# Substitutions in a nanobody designed against RelE

The target was the bacterial addiction module toxin RelE.

Target sequence: MALKLDLERRARDFLDGLPAKQFRQVAVRLFDLLRDPDAPDTSALKNSPYRRADVGEYRIVYRVAVDVLIVPLVGRIYGG

Starting nanobody (VHH), numbered sequentially along the chain: EVQLVESGGGVVQPGGSLRLSCAASGFTFSDYYLYWYRQAAGIERELIASISSDGTASYVDSVKGRFTISRDNSENTMYLQMNSLRAEDTGLYYCARDDVVFGPDIEFISYWGQGTLVTVSS

Predicted structure:
Amino acid sequence: MALKLDLERRARDFLDGLPAKQFRQVAVRLFDLLRDPDAPDTSALKNSPYRRADVGEYRIVYRVAVDVLIVPLVGRIYGG
Amino acid sequence: EVQLVESGGGVVQPGGSLRLSCAASGFTFSDYYLYWYRQAAGIERELIASISSDGTASYVDSVKGRFTISRDNSENTMYLQMNSLRAEDTGLYYCARDDVVFGPDIEFISYWGQGTLVTVSS
């Protein structure tokens, strides 16, 4: 069963602020996560239902709940 | 401060119905995903349903078609309508809210109610 994507408002707002190239970079990573949310290049967050995945200078924080990949947070890893 | 209070649990016969409520305070209710979990004796809490800020619901297979999650953002309340109840639905039902924030690392915060007991027995 394929996962559905739900970007919470904070994550949507962050992505809406990215230049087109960086937006596409993060979007491609999100599609990869929909196909394989537990890929070896992702990490579980300790004592939580959340995982993280990095793409370039960005970090995606997400969880799978039932059939939805929920993304509450996307941000920059390096400096601000 | 964040508070979640479950209510509506009770004793019901198989095939019966119950409606659980989760009254929330201390945060902007309409901004958050909300969850129902349940815990049977001797096992870990399990997620059974979730609802997005705009009301989109998801359910685990064992309750799909029998349970309906909903929210009333004007009353800061989430609901779980449980129909066609079975013995395996017996347990303590919790509503929950998560938060994740960037800090030096990613911080995870989990908020839970006290739980409301549902007993399905003849």
């Amino acid at each position: 069963m394929a996962l559905k994507l739900d970007l919470e408002r904070r994550a949507r707002d962050f992505l809406d602020g990215l230049p087109a190239k960086q937006f596409r970079q993060v979007a491609v990573r999100l599609f990869d996560l929909l196909r394989d949310p537990d890929a070896p290049d992702t990490s579980a967050l300790k004592n939580s239902p959340y995982r993280r995945a990095d793409v370039g200078e960005y970090r995606i924080v997400y969880r799978v709940a039932v059939d939805v990949l929920i993304v509450p947070l996307v941000g920059r890893i390096y400096g601000g | 401060e964040v508070q979640l209070v479950e209510s509506g649990g009770g004793v019901v016969q198989p095939g019966g119905s119950l409606r659980l409520s989760c009254a929330a305070s201390g945060f902007t209710f309409s901004d958050y995903y909300l969850y129902w979990y349940r815990q049977a004796a001797g096992i870990e809490r399990e997620l059974i349903a979730s609802i997005s800020s705009d009301g989109t619901a998801s359910y685990v297979d064992s309750v799909k078609g029998r349970f309906t999650i909903s929210r009333d953002n004007s009353e800061n309340t989430m609901y779980l309508q449980m129909n066609s109840l079975r013995a395996e639905d017996t347990g303590l039902y919790y509503c929950a809210r998560d938060d994740v924030v960037f800090g030096p690392d990613i911080e995870f915060i989990s908020y839970w109610g006290q739980g409301t007991l549902v007993t399905v027995s003849s």

Every statement about binding here came from a prediction, and the structures too were computed rather than measured.

1. Y35A, in CDR1, made predicted affinity fall sharply from that of the starting design, the initial baseline. The binder's Tyr35 had rested against target Arg63, and with alanine there the complex could not be modelled with confidence. A methyl group was probably too small to fill the space left by the ring.

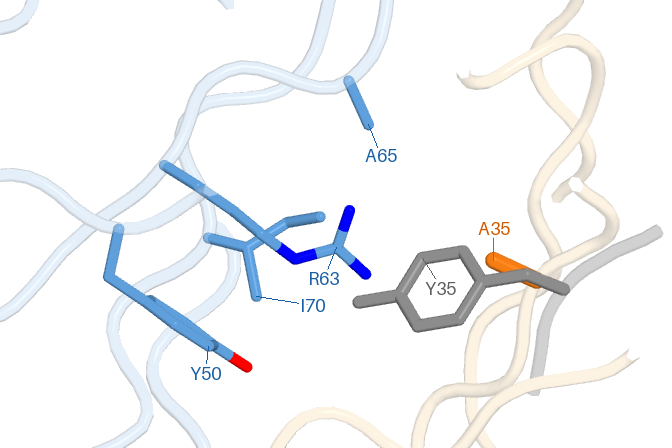
Y35A near target Tyr50, Arg63, Ala65 and Ile70, with the old side chain in gray, the new one in orange and target residues in blue. Throughout, dashed lines are the polar contacts of just the one model drawn; some don't hold up in repeat predictions, and the text doesn't count them.

2. S52M, in CDR2, was computed to be strongly unfavorable. The binder's Ser52 had only grazed target Asp6, and the variant had no reliable placement on RelE. A long, nonpolar methionine may have been hard to accommodate beside that carboxylate.

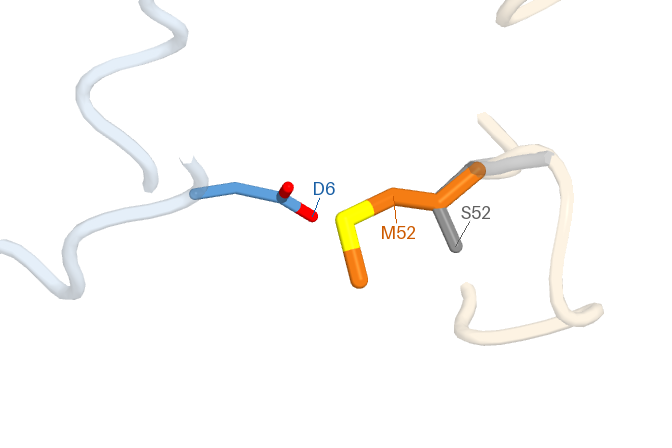
S52M beside target Asp6, with the variant superimposed on the earlier pose.

3. With Y32N/F108Y, predicted affinity rose, and the pair entered the baseline. Neither residue at CDR1 position 32 contacted the target consistently. In CDR3, Tyr108 kept the phenylalanine's contacts with target Ser48, Pro49 and Tyr50 and also reached Asn47. Its hydroxyl plausibly suited this partly polar loop, although the round did not separate the two substitutions.

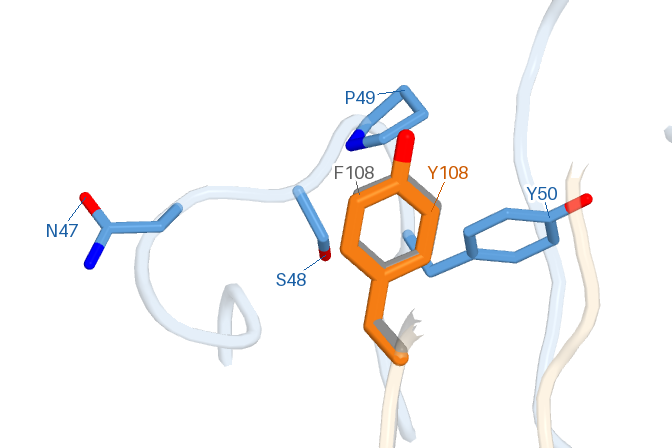
F108Y with target Asn47, Ser48, Pro49 and Tyr50.

4. Y33K/V100M/Y108F was computed to be unfavorable and was dropped. The binder adopted a different pose. In CDR1, Tyr33 had hydrogen-bonded to target Asp6 and lain against Glu8 and Ile70, whereas lysine found no lasting partner. In CDR3, Val100 had occupied a patch formed by target Tyr50, Val61, Pro72 and Leu73. Methionine instead met target Arg59, Leu73 and Gly75, losing the backbone hydrogen bond to Arg10, while the binder's Phe108 moved onto the vacated patch. The rearrangement could not be traced to any one substitution.

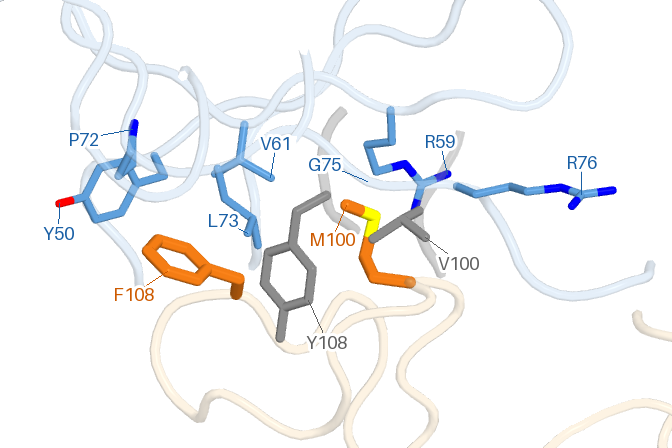
V100M and Y108F near target Tyr50, Arg59, Val61, Pro72, Leu73 and Gly75, with the old binder superimposed on the new pose.

5. After D99G in CDR3, predicted affinity fell steeply. The binder's Asp99 had formed a salt bridge with Arg10 on a target helix, and the glycine variant gave no dependable model of the complex. Loss of the charge pair was a likely cause, perhaps compounded by a more flexible loop.

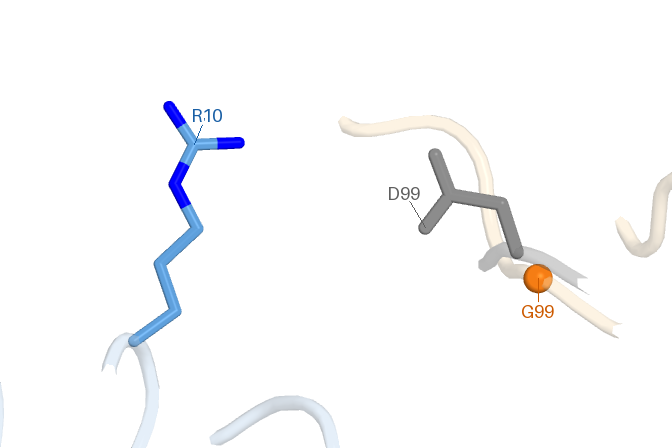
D99G with target Arg10.

6. Y59W/F102V was computed to be highly unfavorable. Tyr59 in CDR2 had only brushed target Val66, while Phe102 in CDR3 had covered target Arg59, Leu73, Val74 and Gly75. The variant's position on RelE was uncertain. Valine may have been too short for that surface, tryptophan too bulky for its own site, or both.

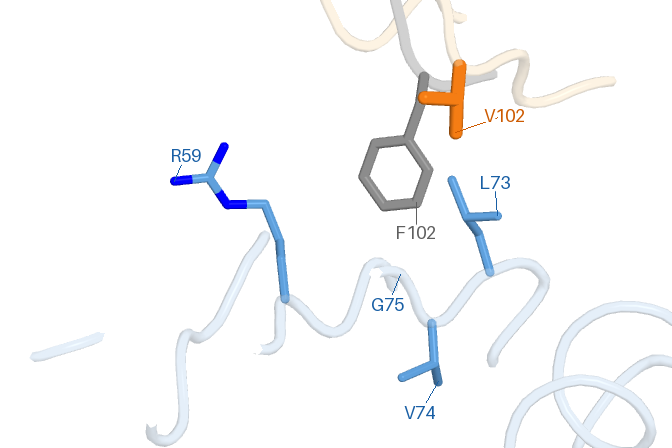
F102V with target Arg59, Leu73, Val74 and Gly75.

7. Y35L caused a fall in predicted affinity. In the baseline, Tyr35 hydrogen-bonded to target Arg63 and lay against both it and Ile70, but leucine hardly reached the arginine. The binder's Tyr33 also exchanged target Asp6 for hydrogen bonds to Glu8 and Tyr50, and binder Ser58 slipped off target Val66. Together with round 1, this suggested that position 35 needed tyrosine's reach or hydroxyl as well as nonpolar bulk.

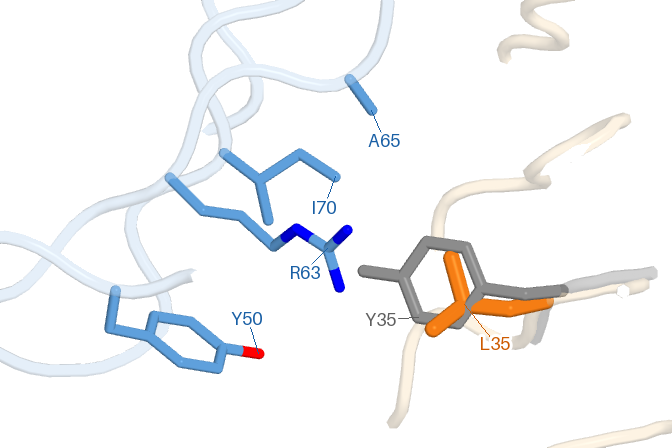
Y35L with target Tyr50, Arg63, Ala65 and Ile70.

8. I106R, in CDR3, was computed to be unfavorable. Isoleucine had nestled among target Leu45, Arg52, Arg59 and Val61, whereas arginine made no persistent contact, and the binder's Phe102 also lost target Val74. The new positive charge was probably repelled by the target arginines and poorly matched to their nonpolar neighbors.

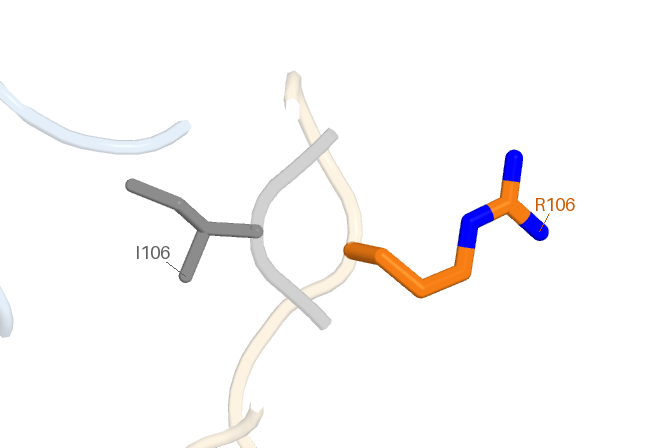
I106R, with the old binder superimposed on the new pose and no target residue near enough to draw.

9. Following Y59I in CDR2, predicted affinity rose, and the variant became the baseline. Isoleucine, like tyrosine before it, made only glancing contact with target Val66, so the contacts did not explain the gain.

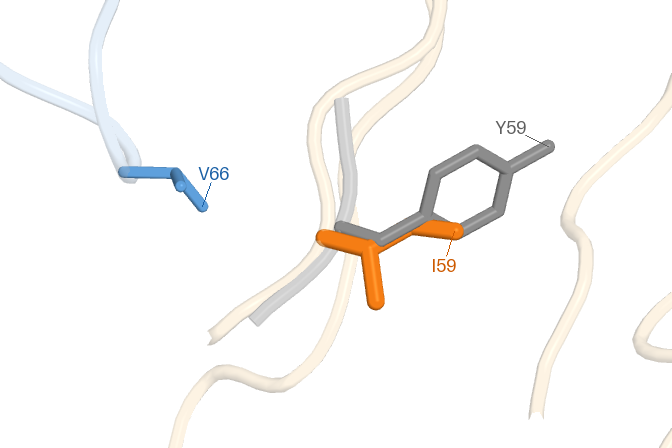
Y59I with target Val66.

10. F102L left predicted affinity essentially unchanged, and the baseline kept phenylalanine. The ring had spanned target Arg59, Val61, Leu73, Val74 and Gly75, of which leucine retained only Leu73 and Gly75. Nonpolar contact with that part of the strand therefore seemed to matter more than aromaticity or the wider footprint.

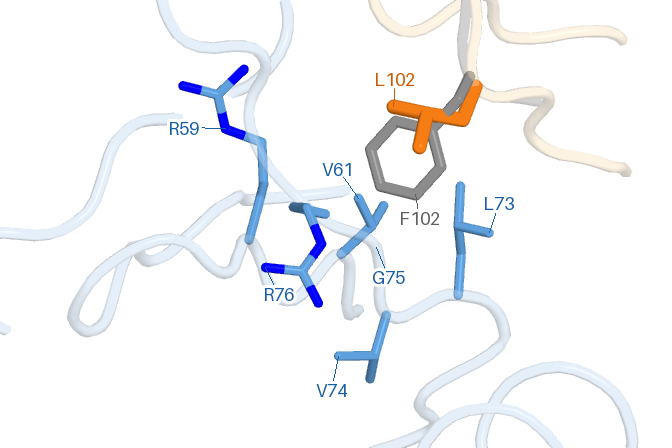
F102L with target Arg59, Val61, Leu73, Val74, Gly75 and Arg76.

11. I59L/D98G/Y108H brought a large fall in predicted affinity, and no trustworthy binding pose emerged. Binder position 59 had merely skimmed target Val66. In CDR3, however, Asp98 had formed a salt bridge with target Arg63 and a hydrogen bond to target Tyr50, and Tyr108 had lined the target loop from Asn47 to Tyr50. The CDR3 substitutions seemed the likelier causes, but none of the three was tested alone.

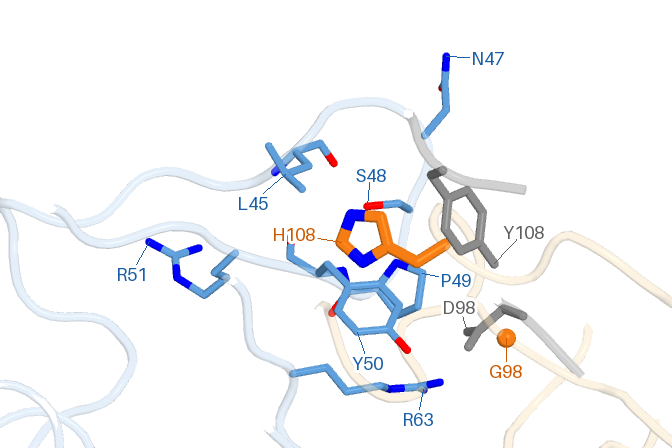
Y108H and D98G near target Asn47, Ser48, Pro49, Tyr50 and Arg63, with the variant superimposed on the earlier pose.

12. I109Y, in CDR3, was computed to be favorable and was carried forward. Neither side chain engaged RelE steadily. An effect on the shape of the loop was possible, but the contacts offered no explanation.

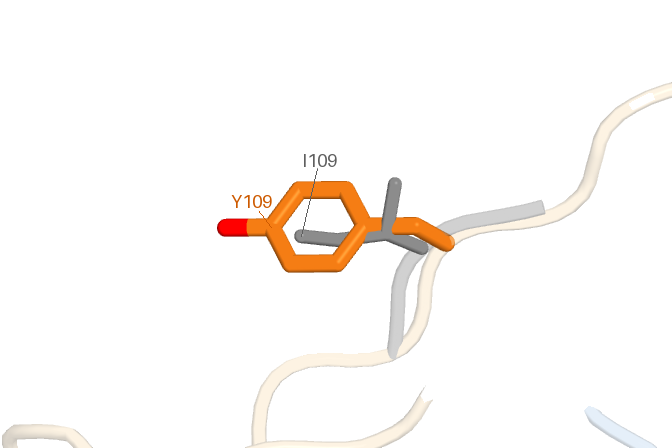
I109Y, with no target residue near enough to draw.

13. With Y33Q/F102M, predicted affinity fell sharply. The binder's Gln33 kept target Ile70 but lost Glu8 and the hydrogen bond to Asp6. Binder Met102 held target Leu73 and Gly75, trading Val61 and Val74 for Arg59. Elsewhere, new contacts with target Lys4, Asp6 and Arg9 accompanied losses that included the hydrogen bond from binder Ser58 to target Asp67. Because position 102 had tolerated leucine, removal of Tyr33 was the more plausible cause, though not an isolated one.

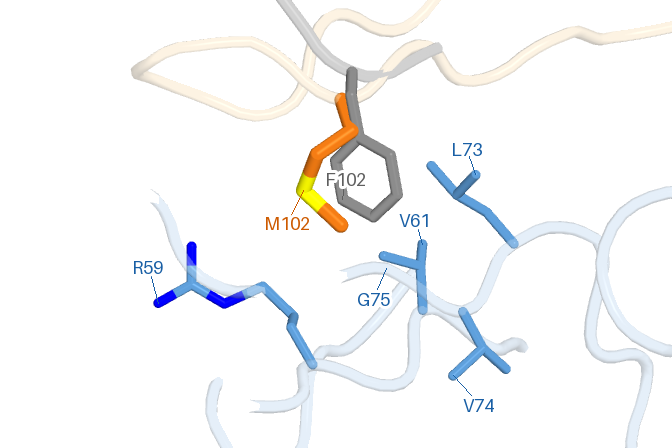
F102M with target Arg59, Val61, Leu73, Val74 and Gly75.

14. Y33I/V101M was computed to be unfavorable. The binder's Ile33 still met target Glu8 and Ile70 but had no hydroxyl to offer Asp6. In CDR3, Val101 had lightly touched target Arg10 and Leu73, and methionine grazed only the latter. CDR2 gained hydrogen bonds to target Lys4 and Ala65, while binder Tyr108 lost target Asn47. The result again fit a role for the bond to Asp6, without excluding a cost from methionine.

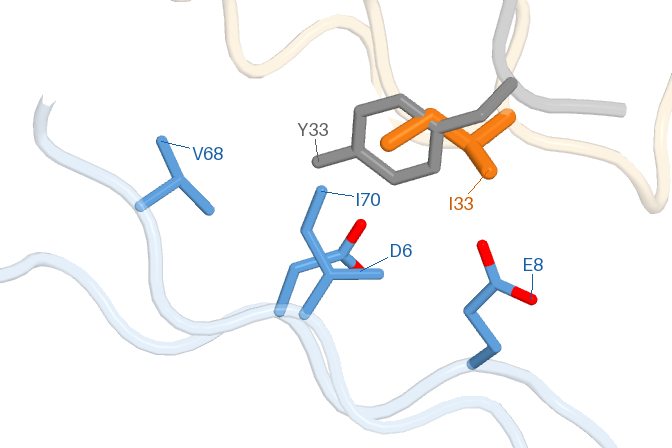
Y33I with target Asp6, Glu8, Val68 and Ile70.

15. L34M/S53G/T56S produced a rise in predicted affinity, and all three substitutions joined the baseline. These CDR1 and CDR2 positions had no sustained target contact before or after, and the binder's Tyr33 even ceased to lean on target Glu8. The gain was not explained by contacts and could not be assigned to one substitution.

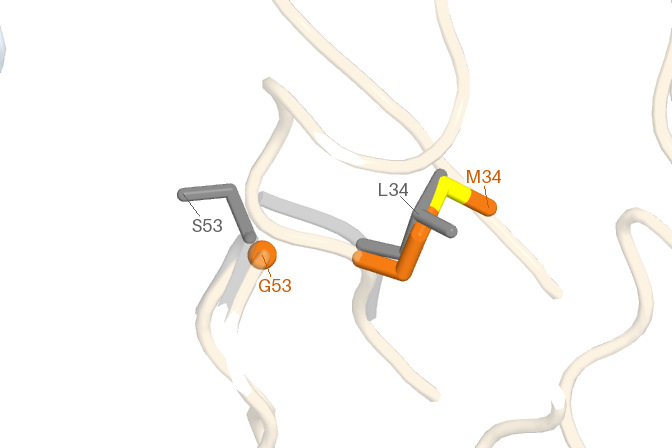
L34M and S53G, with no target residue near enough to draw.

16. V101D/F102Y, in CDR3, was computed to be strongly unfavorable. The binder's Asp101 turned a marginal contact with target Arg10 into a salt bridge, Tyr102 hydrogen-bonded to the backbone of target Arg76, and binder Ile106 gained target Arg59. However, the ring at position 102 left target Val61 and Val74. The new polar interactions may not have repaid the cost of stripping water from polar groups beside a largely nonpolar surface.

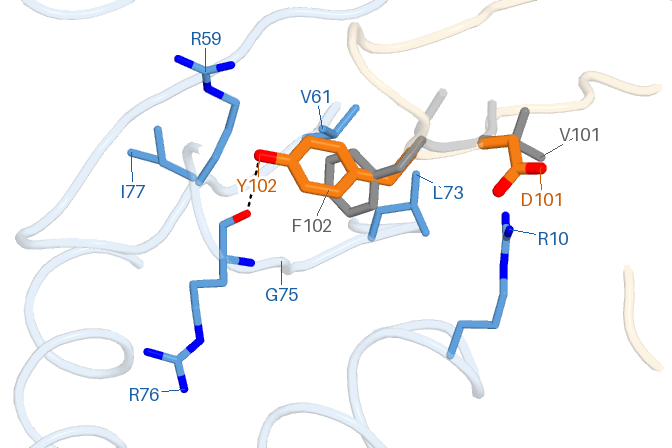
V101D and F102Y with target Arg10, Arg59, Val61, Leu73, Gly75 and Arg76.

17. On the charge reversal D98K, predicted affinity fell steeply. Aspartate had paired with target Arg63 and hydrogen-bonded to target Tyr50, whereas lysine only brushed these residues and Pro49. The binder's framework Tyr37 also lost its hydrogen bond to target Arg63, and binder Tyr35 parted from target Ile70. Repulsion between lysine and arginine probably unsettled the whole cluster.

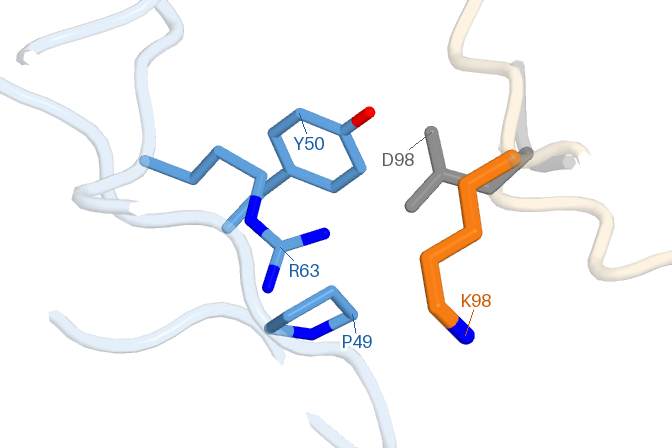
D98K with target Pro49, Tyr50 and Arg63.

18. V100D was computed to be highly unfavorable, leaving the baseline in place. Valine had sat against target Tyr50, Val61, Pro72 and Leu73, with a backbone hydrogen bond to Arg10, and the variant could not be positioned reliably. Aspartate is similar in size, so the likely problem was placing a charge in this hydrophobic patch.

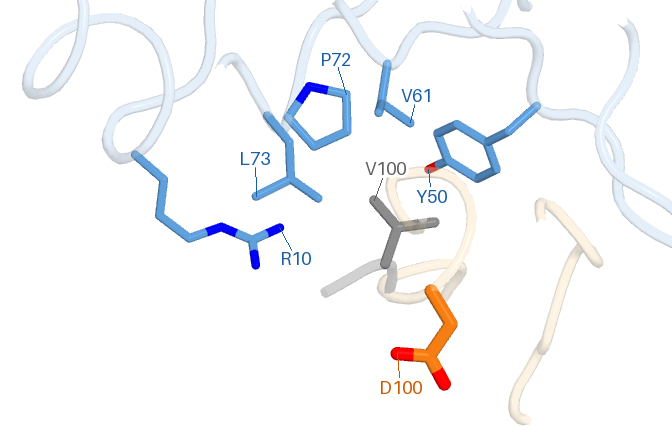
V100D near target Arg10, Tyr50, Val61, Pro72 and Leu73, with the variant superimposed on the earlier pose.

The best design was the baseline reached in round 15, carrying Y32N/L34M/S53G/T56S/Y59I/F108Y/I109Y. Its predicted affinity was far above that of the starting nanobody, and its interface was modelled with confidence.

Final sequence: EVQLVESGGGVVQPGGSLRLSCAASGFTFSDNYMYWYRQAAGIERELIASISGDGSASIVDSVKGRFTISRDNSENTMYLQMNSLRAEDTGLYYCARDDVVFGPDIEYYSYWGQGTLVTVSS

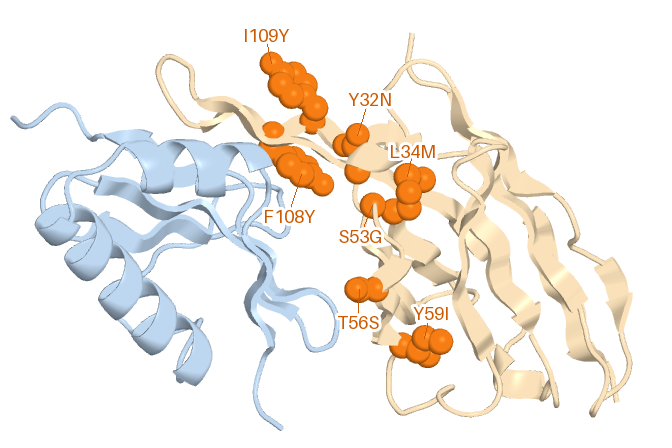
The final complex, with RelE in pale blue, the nanobody in pale orange and side chains that differ from the start as orange spheres.

The predictions favored a CDR3 that combined well-placed acidic residues with nonpolar ones. The binder's Asp98 paired with target Arg63, and its Asp99 with target Arg10. Compact hydrophobic side chains suited binder position 100, on the patch around target Val61 and Leu73, and position 106, near target Leu45. Position 102 accepted phenylalanine or leucine, and the binder's Tyr108 lay along the target loop from Asn47 to Tyr50. Outside CDR3, the favored design kept Tyr33 bonded to target Asp6, and Tyr35 and Tyr37 against target Arg63. The binder's Leu47, Ser58 and Val60 met target residues Ala65 to Asp67 but, like Tyr37, were never varied.

The predictions disfavored removing either of those aspartates, placing charge at positions 100 or 106, shrinking Tyr35, or introducing methionine at position 52. Every variant lacking Tyr33 also fared worse, though each carried other substitutions, and extra polar bonds did not guarantee a rise in predicted affinity. The favored variants preserved the central contacts and differed mostly at positions with little or no direct contact with RelE.